Mutating a minibinder against a DUF19 domain-containing protein

The target is a DUF19 domain-containing protein from an unclassified Halobacteriovorax.

Target sequence: MKILSLLTILFTLNATAGCLEDQTNCDYEFQGCVNFAIQMPYEKDISSMLYRCQEKYLTVITYEQCMSVAEEMIFMRDKNKARAICGTQFGGAFNFDQCLAHAEAQAYTEDITRLGLECFEKQKETITLAQCSQVAALMHFIKDKNYINRYCFEKHF

Starting binder sequence: KSRELKRAYWELLIAVDEYDFAYRKAYYGEGADPDSPEAKEAVEKAEKAVREKEAEFEKLLKEEE

The two are predicted to dock like this:
């Protein structure tokens, strides 16, 4: 093996090791972490490493990059937990459509309901009829549908 | 805000109330048997009506956009 090839590898590793300190190449390091995780031989090790990738880079990646970790998870419980981590990190900046899309991505009815009602409450003062229809359609329980539709009817008519 | 859109939304509210009533009768009414064919049919019919009114309301919303 050429000495120049070893120095190139060591130099590249050093250049990418500090992305969290100088915020350069974080996309590259994050994707490298994910690629390493999905190649592990045992499913629980894949999940564990994917959580570590998400945690390590959480403050320097986008919502979409964060959610891509959930797509790589094997088990539904891990997918939902990874999505919840992204919701906690990025949810403060969601517009209404992003809020509903995140709520709809949950597997459990309780979580869809809770998050959808949060989206509704945030939007209440400016909610349109189209938005009313969207969030009401997400509600599994009739009491929650009724609550939204009655409010929206009084607001718009 | 057409009269047709308001009427469609009002009809949806009525359908939702009727579904709530059918559900309460099937599960919590005196002598309730939610597994009886009569109770199941009533709840299913009311739920279908809600879905139909939701679709009509959504259609009119899209036409007004």
């Amino acid at each position: 093996m050429k000495i120049l090839s070893l120095l190139t590898i060591l130099f590249t590793l050093n250049a990418t090791a500090g992305c969290l300190e100088d915020q350069t190449n974080c996309d590259y390091e994050f994707q490298g972490c994910v690629n390493f995780a999905i190649q592990m031989p045992y499913e629980k090790d894949i999940s564990s490493m994917l959580y570590r990738c998400q945690e390590k880079y959480l403050t320097v990646i986008t919502y979409e990059q964060c959610m891509s970790v959930a797509e790589e998870m094997i088990f539904m419980r891990d997918k939902n937990k990874a999505r919840a981590i992204c919701g906690t990190q990025f949810g403060g900046a969601f517009n209404f459509d992003q809020c509903l899309a995140h709520a709809e991505a949950q597997a459990y009815t309780e979580d869809i309901t809770r998050l959808g009602l949060e989206c509704f409450e945030k939007q209440k003062e400016t909610i349109t009829l189209a938005q009313c229809s969207q969030v009401a359609a997400l509600m599994h329980f009739i009491k929650d549908k009724n609550y939204i539709n009655r409010y929206c009817f009084e607001k718009h008519f | 805000k057409s009269r047709e859109l308001k009427r469609a939304y009002w009809e949806l509210l009525i359908a939702v109330d009727e579904y709530d009533f059918a559900y309460r009768k099937a599960y919590y009414g005196e002598g309730a048997d939610p597994d009886s064919p009569e109770a199941k049919e009533a709840v299913e019919k009311a739920e279908k009506a809600v879905r139909e009114k939701e679709a009509e309301f959504e259609k009119l919303l899209k036409e007004e956009e």

All structures and binding effects here are computed predictions, not measurements.

The first mutant carries L5E, Y9I and W10A on the binder's first helix. In the starting design, which serves as the parent, Leu5 rests on target Leu129 and Phe157, and Trp10 on target Phe153. Binder Tyr9 touches all of these and Cys152, and hydrogen-bonds to target Asn149. Computed binding goes down sharply, and no reliable complex is predicted. Adding a charge while removing two aromatic side chains probably leaves this hydrophobic patch poorly covered.

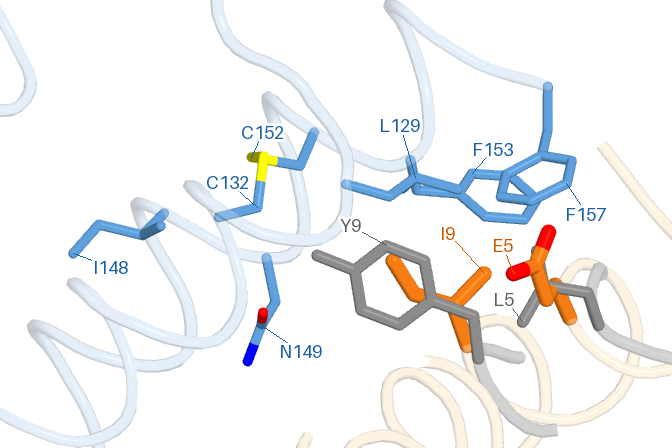
Y9I and L5E near target Leu129, Asn149, Phe153 and Phe157, with old side chains gray, new ones orange and target residues blue. Only one of the repeated predictions is pictured each time, with dashes for its possible hydrogen bonds; some don't hold up in repeat predictions, and the text doesn't count them.

E54Q and L61M alter the second helix, where binder Glu54 forms a salt bridge with target Lys145 and binder Leu61 leans on target Leu129. The pair sends computed binding far down, leaving the binder's placement uncertain. Glutamine has glutamate's shape without its charge, so losing the bridge is a plausible cause, though the more flexible methionine may contribute.

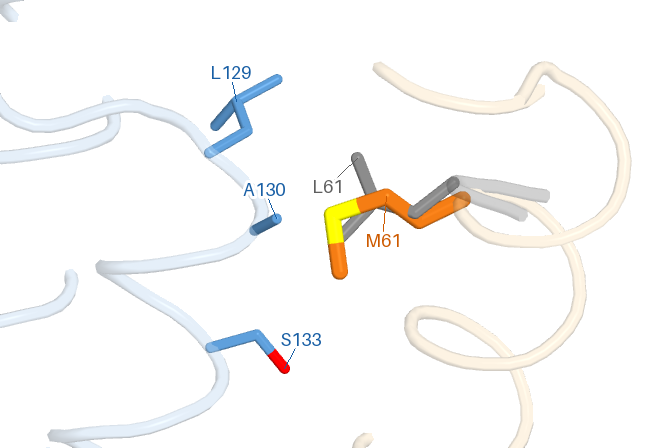
L61M beside target Leu129, Ala130 and Ser133.

Next come L5F, Y19D and E54S. Binder Leu5 contacts target Leu129 and Phe157, Tyr19 lies against target Ile142, and Glu54 pairs with target Lys145. Computed binding goes a long way down, with no dependable bound structure. Aspartate is a poor partner for isoleucine and serine cannot form a salt bridge, but neither effect can be separated from the added bulk at position 5.

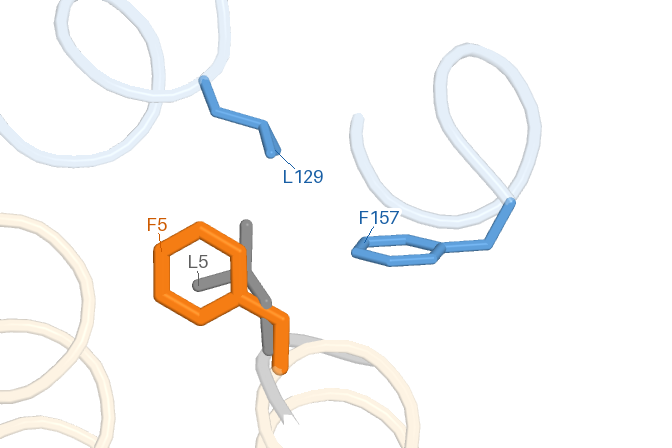
L5F with target Leu129 and Phe157.

L12F, D20N and E54L replace binder Leu12, which grazes target Asn149, Asp20, which grazes target Ile142, and Glu54, the partner of target Lys145. Computed binding goes down steeply. The mutant cannot be placed with confidence, perhaps because leucine offers the lysine no countercharge.

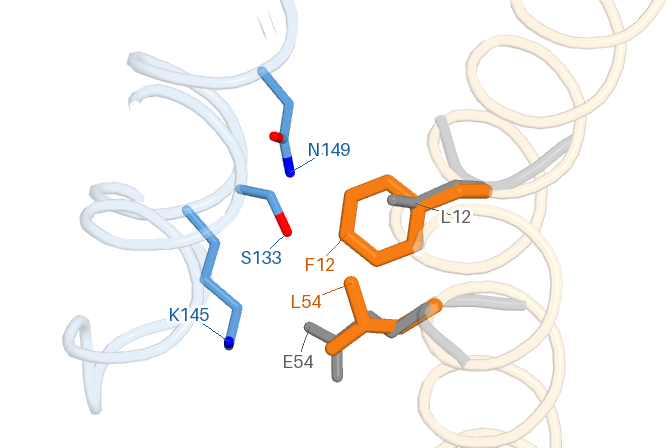
E54L and L12F, overlaid on the parent's pose, near target Ser133, Lys145 and Asn149.

K1R and L5I change binder Lys1, which has no lasting target contact, and Leu5, which sits on target Leu129 and Phe157. Computed binding is about level, and the parent stays. Arg1 finds no steady partner, and Ile5 only brushes the leucine's former neighbours. Binder Glu54 gains target Ala137, while binder Leu13 and Val16 lose target Arg150 and Asn146, respectively. Position 5 seems to tolerate looser packing from a hydrophobic residue of the same size.

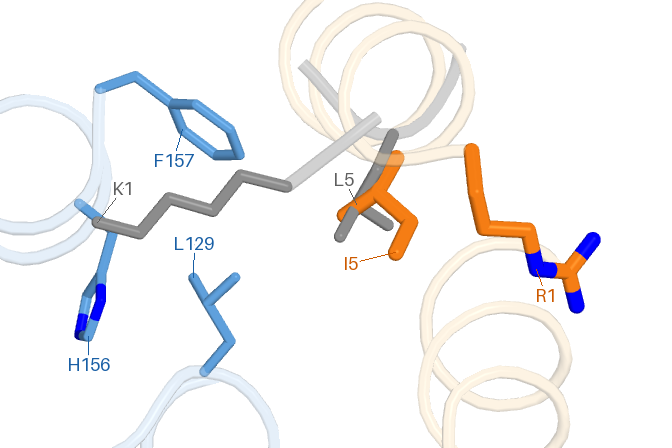
L5I and K1R with target Leu129, His156 and Phe157.

The next mutant combines L5W, W10Y and L61W. Binder Leu5 and Leu61 share target Leu129, Leu5 also meets target Phe157, and Trp10 covers target Phe153. Computed binding goes far down, and no trustworthy complex emerges. Two tryptophans may be too bulky to fit around the same target leucine.

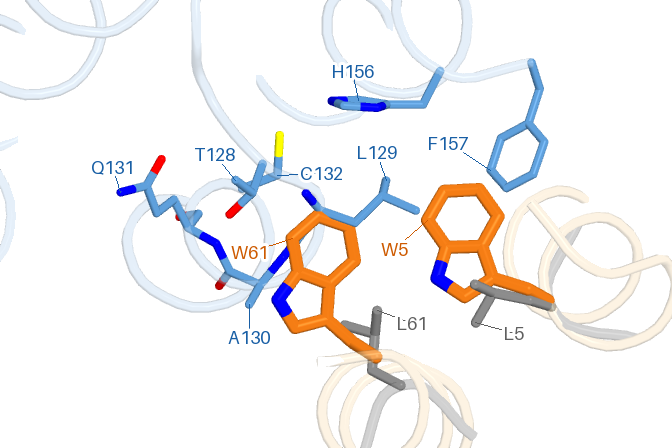
L61W and L5W, overlaid on the parent's pose, around target Leu129, Ala130, His156 and Phe157.

Y9F, L12M and F57I span both helices. Binder Tyr9 lies among target Leu129, Cys152, Phe153 and Phe157 and hydrogen-bonds to the side chain and backbone of target Asn149. Binder Leu12 skims that asparagine, and Phe57 contacts target Leu129 and Ser133. Computed binding goes up, and this mutant becomes the parent.

Phe9 keeps target Leu129, Phe153 and Phe157 without the hydrogen bonds, Met12 settles against target Asn149, and Ile57 only brushes target Ser133. Elsewhere, binder Val50 reaches target Lys145, Glu54 meets target Ala137, and Arg51 hydrogen-bonds to that alanine's backbone. The smaller residues at 9 and 57 may let the second helix seat differently, although no single mutation can take the credit.

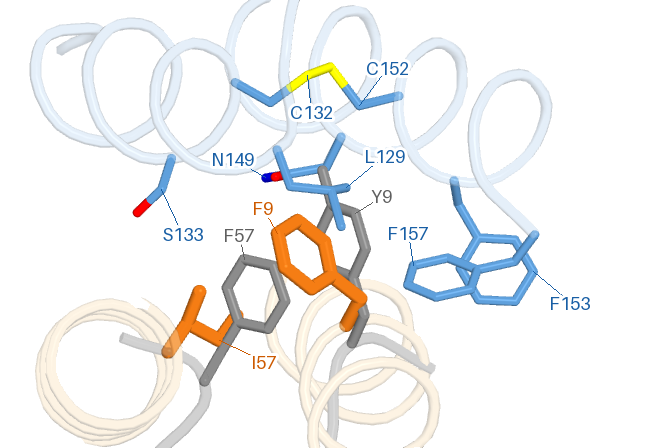
Y9F and F57I among target Leu129, Ser133, Asn149, Phe153 and Phe157.

K6E, F9Y and E54L follow. Binder Lys6 and Phe9 both lie against target Phe153 and Phe157, Phe9 also touches target Leu129, and Glu54 contacts target Ala137 while bridging to Lys145. Computed binding goes down heavily, with no reliable placement. Tyrosine at 9 is compatible with the starting complex, so suspicion falls more on the charge reversal at 6 and the missing bridge.

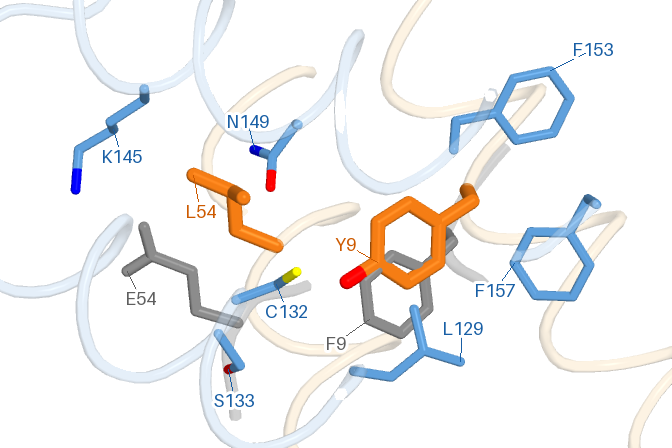
F9Y and E54L with target Leu129, Lys145, Asn149 and Phe153.

K1V, M12I and Y19R replace the binder's unengaged Lys1, its Met12 on target Asn149 and its Tyr19 on target Ile142. The result is a large step down in computed binding and an unresolved bound geometry. Arginine may cover Ile142 less well than a ring does, and beta-branched isoleucine may suit the helix less than methionine.

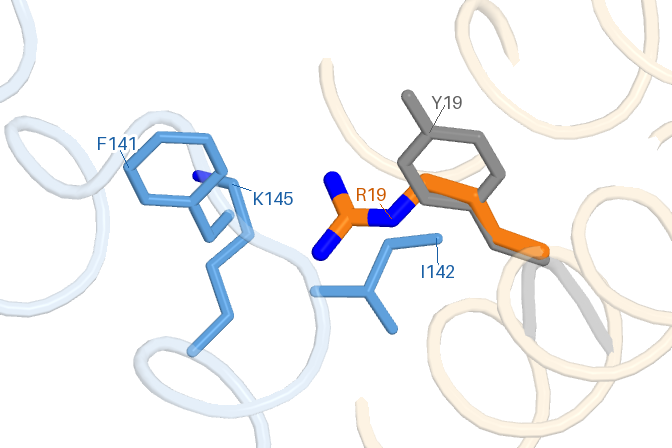
Y19R, overlaid on the parent's pose, near target Phe141, Ile142 and Lys145.

K1Y and D20F change binder Lys1, still without a steady partner, and Asp20, which in this parent lies against target Ile142. Together they take computed binding up, making a new parent.

Tyr1 nestles against target Leu129, His156 and Phe157 and hydrogen-bonds to the Leu129 backbone. Phe20 spreads over target Ile142, Lys143 and Asn146. Binder Val16 and Glu47 also gain Ile142, and Phe9 gains target Asn149. In exchange, binder Tyr23 leaves Ile142, Val50 leaves target Lys145, and Arg51 loses its bond to target Ala137. The rings probably bury more nonpolar surface at both ends of the interface, though their separate shares are unknown.

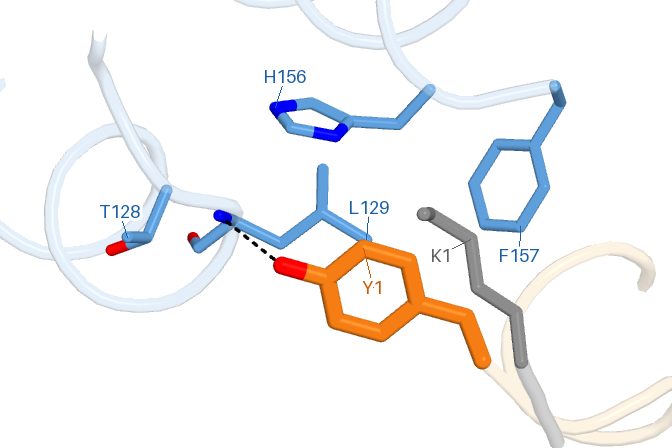
K1Y beside target Thr128, Leu129, His156 and Phe157.

L5D, F20V and E47Q alter binder Leu5, on target Leu129, Phe20, on target Ile142, Lys143 and Asn146, and Glu47, also on Ile142. Computed binding goes down, so the parent is kept. Asp5 touches target Phe157 instead of Leu129, Val20 reaches only Ile142, and Gln47 has no stable contact. Binder Phe9 loses target Asn149 and Phe153, and Arg51 loses a hydrogen bond to the backbone of target His140. Thinner coverage at both ends seems to outweigh new contacts of binder Glu54 with target Ala137 and binder Leu61 with target Ala130.

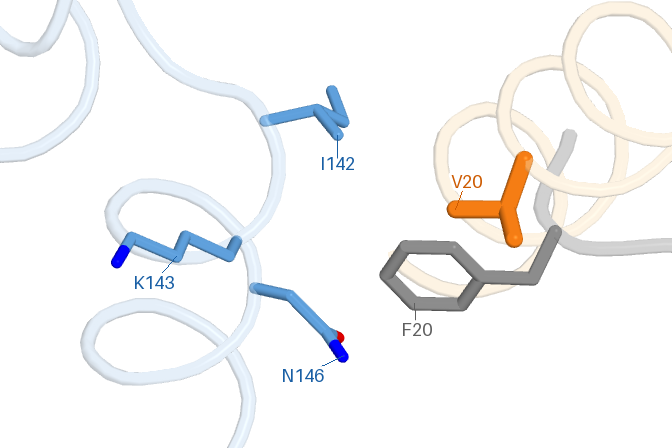
F20V with target Ile142, Lys143 and Asn146.

Y19K, R51D and E54R come together. Binder Tyr19 touches target Ile142, Arg51 bonds to the backbone of target His140 while sitting near the like charge of Lys145, and Glu54 pairs with that lysine. Computed binding goes down sharply, without a credible complex. Any relief from removing Arg51's charge is probably outweighed by turning the salt bridge into a repulsion and losing the ring at 19.

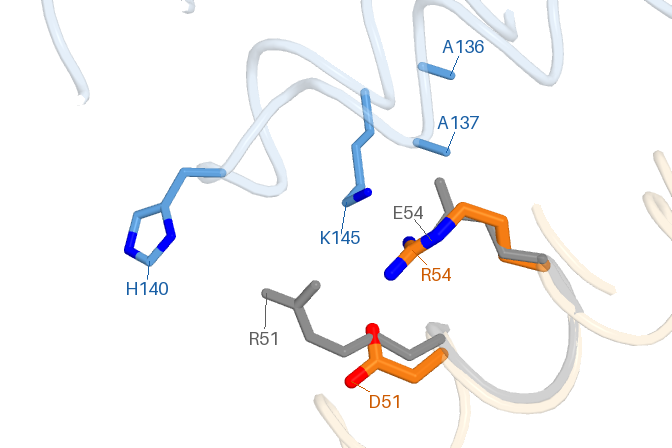
E54R and R51D, overlaid on the parent's pose, near target Ala137, His140 and Lys145.

V16F and I57F replace binder Val16, which contacts target Ile142 and Asn146, and Ile57, which has no steady contact. Computed binding goes far down. Yet Phe16 adds target Lys145 and Asn149, Phe57 reaches target Leu129, and binder Phe9 gains target Cys152. Binder Tyr1 and Arg51 lose their hydrogen bonds to the backbones of target Leu129 and His140. The two rings together may shift how the binder sits, but the contacts do not readily explain so large a drop.

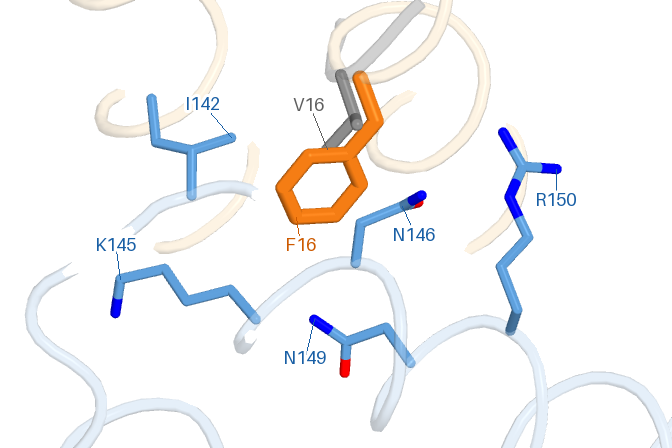
V16F among target Ile142, Lys145, Asn146 and Asn149.

Y1V, Y19I and R51D are next. Binder Tyr1 lies against target Leu129, His156 and Phe157 and bonds to the Leu129 backbone, Tyr19 covers target Ile142, and Arg51 bonds to the backbone of target His140, near Lys145. Computed binding goes down by a wide margin, and the bound arrangement is uncertain. Valine and isoleucine are hydrophobic, but they probably lack the reach of the two tyrosines, and the reversed charge at 51 may add to the loss.

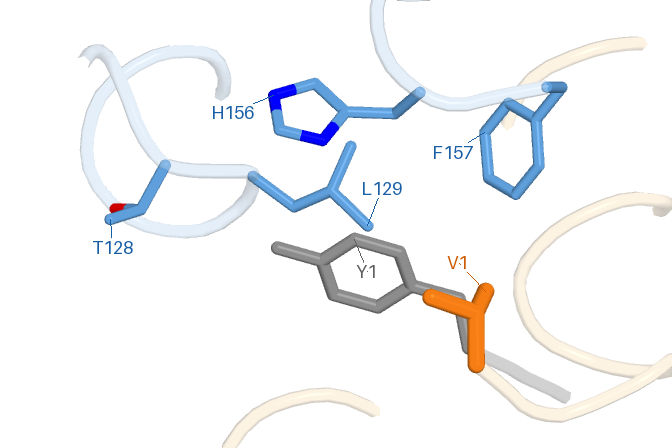
Y1V beside target Thr128, Leu129, His156 and Phe157.

Another mutant joins M12L, V16F and E58K. Binder Met12 rests on target Asn149, Val16 on target Ile142 and Asn146, and Glu58 just reaches target Ser133. Computed binding goes up, and all three mutations pass into the parent.

Leu12 keeps Asn149, Lys58 remains marginal at Ser133, and Phe16 again spans target Ile142, Lys145, Asn146 and Asn149. The backbone of binder Leu13 gains a hydrogen bond to target Arg150, while Phe9 loses Asn149 and Arg51 loses its bond to target His140. Phe16 has the same partners as when paired with I57F, so the accompanying residues appear decisive. Here position 57 stays isoleucine, position 12 is shorter, position 58 is positive, and Tyr1 keeps its hydrogen bond.

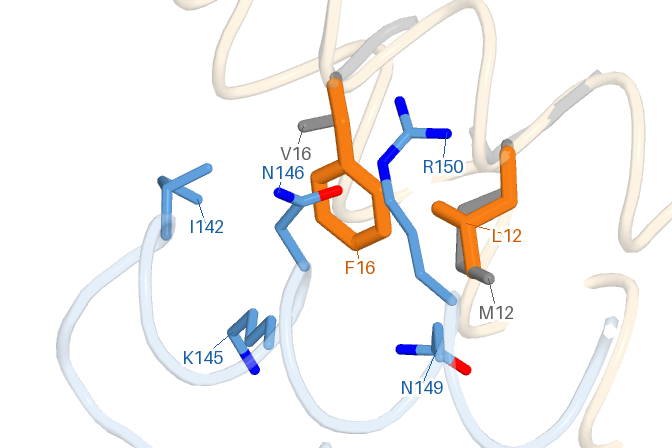
V16F and M12L among target Ile142, Lys145, Asn146, Asn149 and Arg150.

Y1R and L13E change binder Tyr1, on target Leu129, His156 and Phe157, and binder Leu13, which lies among target Asn149, Arg150 and Phe153. The pair takes computed binding steeply down, with no convincing placement. Glutamate could in principle pair with Arg150, but both charged residues are likely poor substitutes against largely nonpolar surfaces.

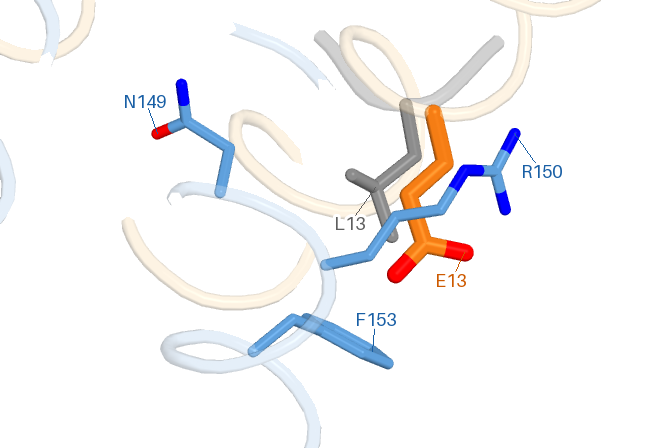
L13E with target Asn149, Arg150 and Phe153.

L13I, Y19E and R51K replace binder Leu13, on target Asn149, Arg150 and Phe153, Tyr19, on target Ile142, and Arg51, close to target Lys145. Computed binding goes far down, and the parent stands. Ile13 keeps the same neighbours but loses the backbone hydrogen bond to Arg150, Glu19 still meets Ile142, and Lys51 has no lasting partner. Binder Leu12 and Phe16 lose target Asn149 and Phe20 loses target Lys143, while Phe9 gains target Asn149 and Cys152 and binder Tyr23 regains Ile142. A charge against Ile142 and a beta-branched residue at 13 may together loosen the first helix's fit.

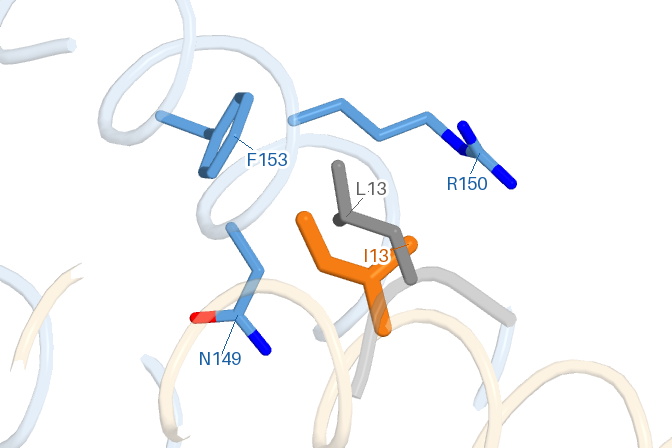
L13I with target Asn149, Arg150 and Phe153.

The best design overall is the parent produced by M12L, V16F and E58K. It differs from the start by K1Y, Y9F, V16F, D20F, F57I and E58K, with position 12 back at leucine. Its computed binding is far above that of the starting design, and its interface is predicted with confidence.

Final binder sequence: YSRELKRAFWELLIAFDEYFFAYRKAYYGEGADPDSPEAKEAVEKAEKAVREKEAEIKKLLKEEE

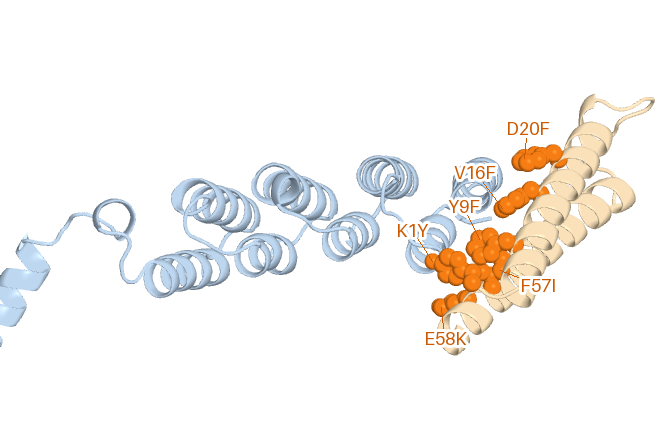
The whole final complex, with the target pale blue, the binder pale orange and the side chains that differ from the start as orange spheres.

The predictions favor a binder that covers two hydrophobic areas of this target, although every mutant carries several mutations, so individual preferences are inferred. Around target Leu129, Phe153 and Phe157, they favor aromatic rings at binder positions 1, 9 and 10, leucine-sized side chains at 5 and 61, and the long chain of Lys6. Around target Ile142, they favor rings at binder positions 16, 19 and 20. Between these areas, binder Leu12 and Leu13 lie on target Asn149, while the acidic Asp17 and Glu54 form salt bridges to target Arg150 and Lys145, respectively.

Computed binding goes far down in every mutant that replaces binder Glu54 or Tyr19, so both look worth keeping. The predictions also argue against acidic residues at 5, 6 or 13, bulky rings at 5 or 61, giving up the rings at 1 or 20, and combining Phe16 with phenylalanine at 57.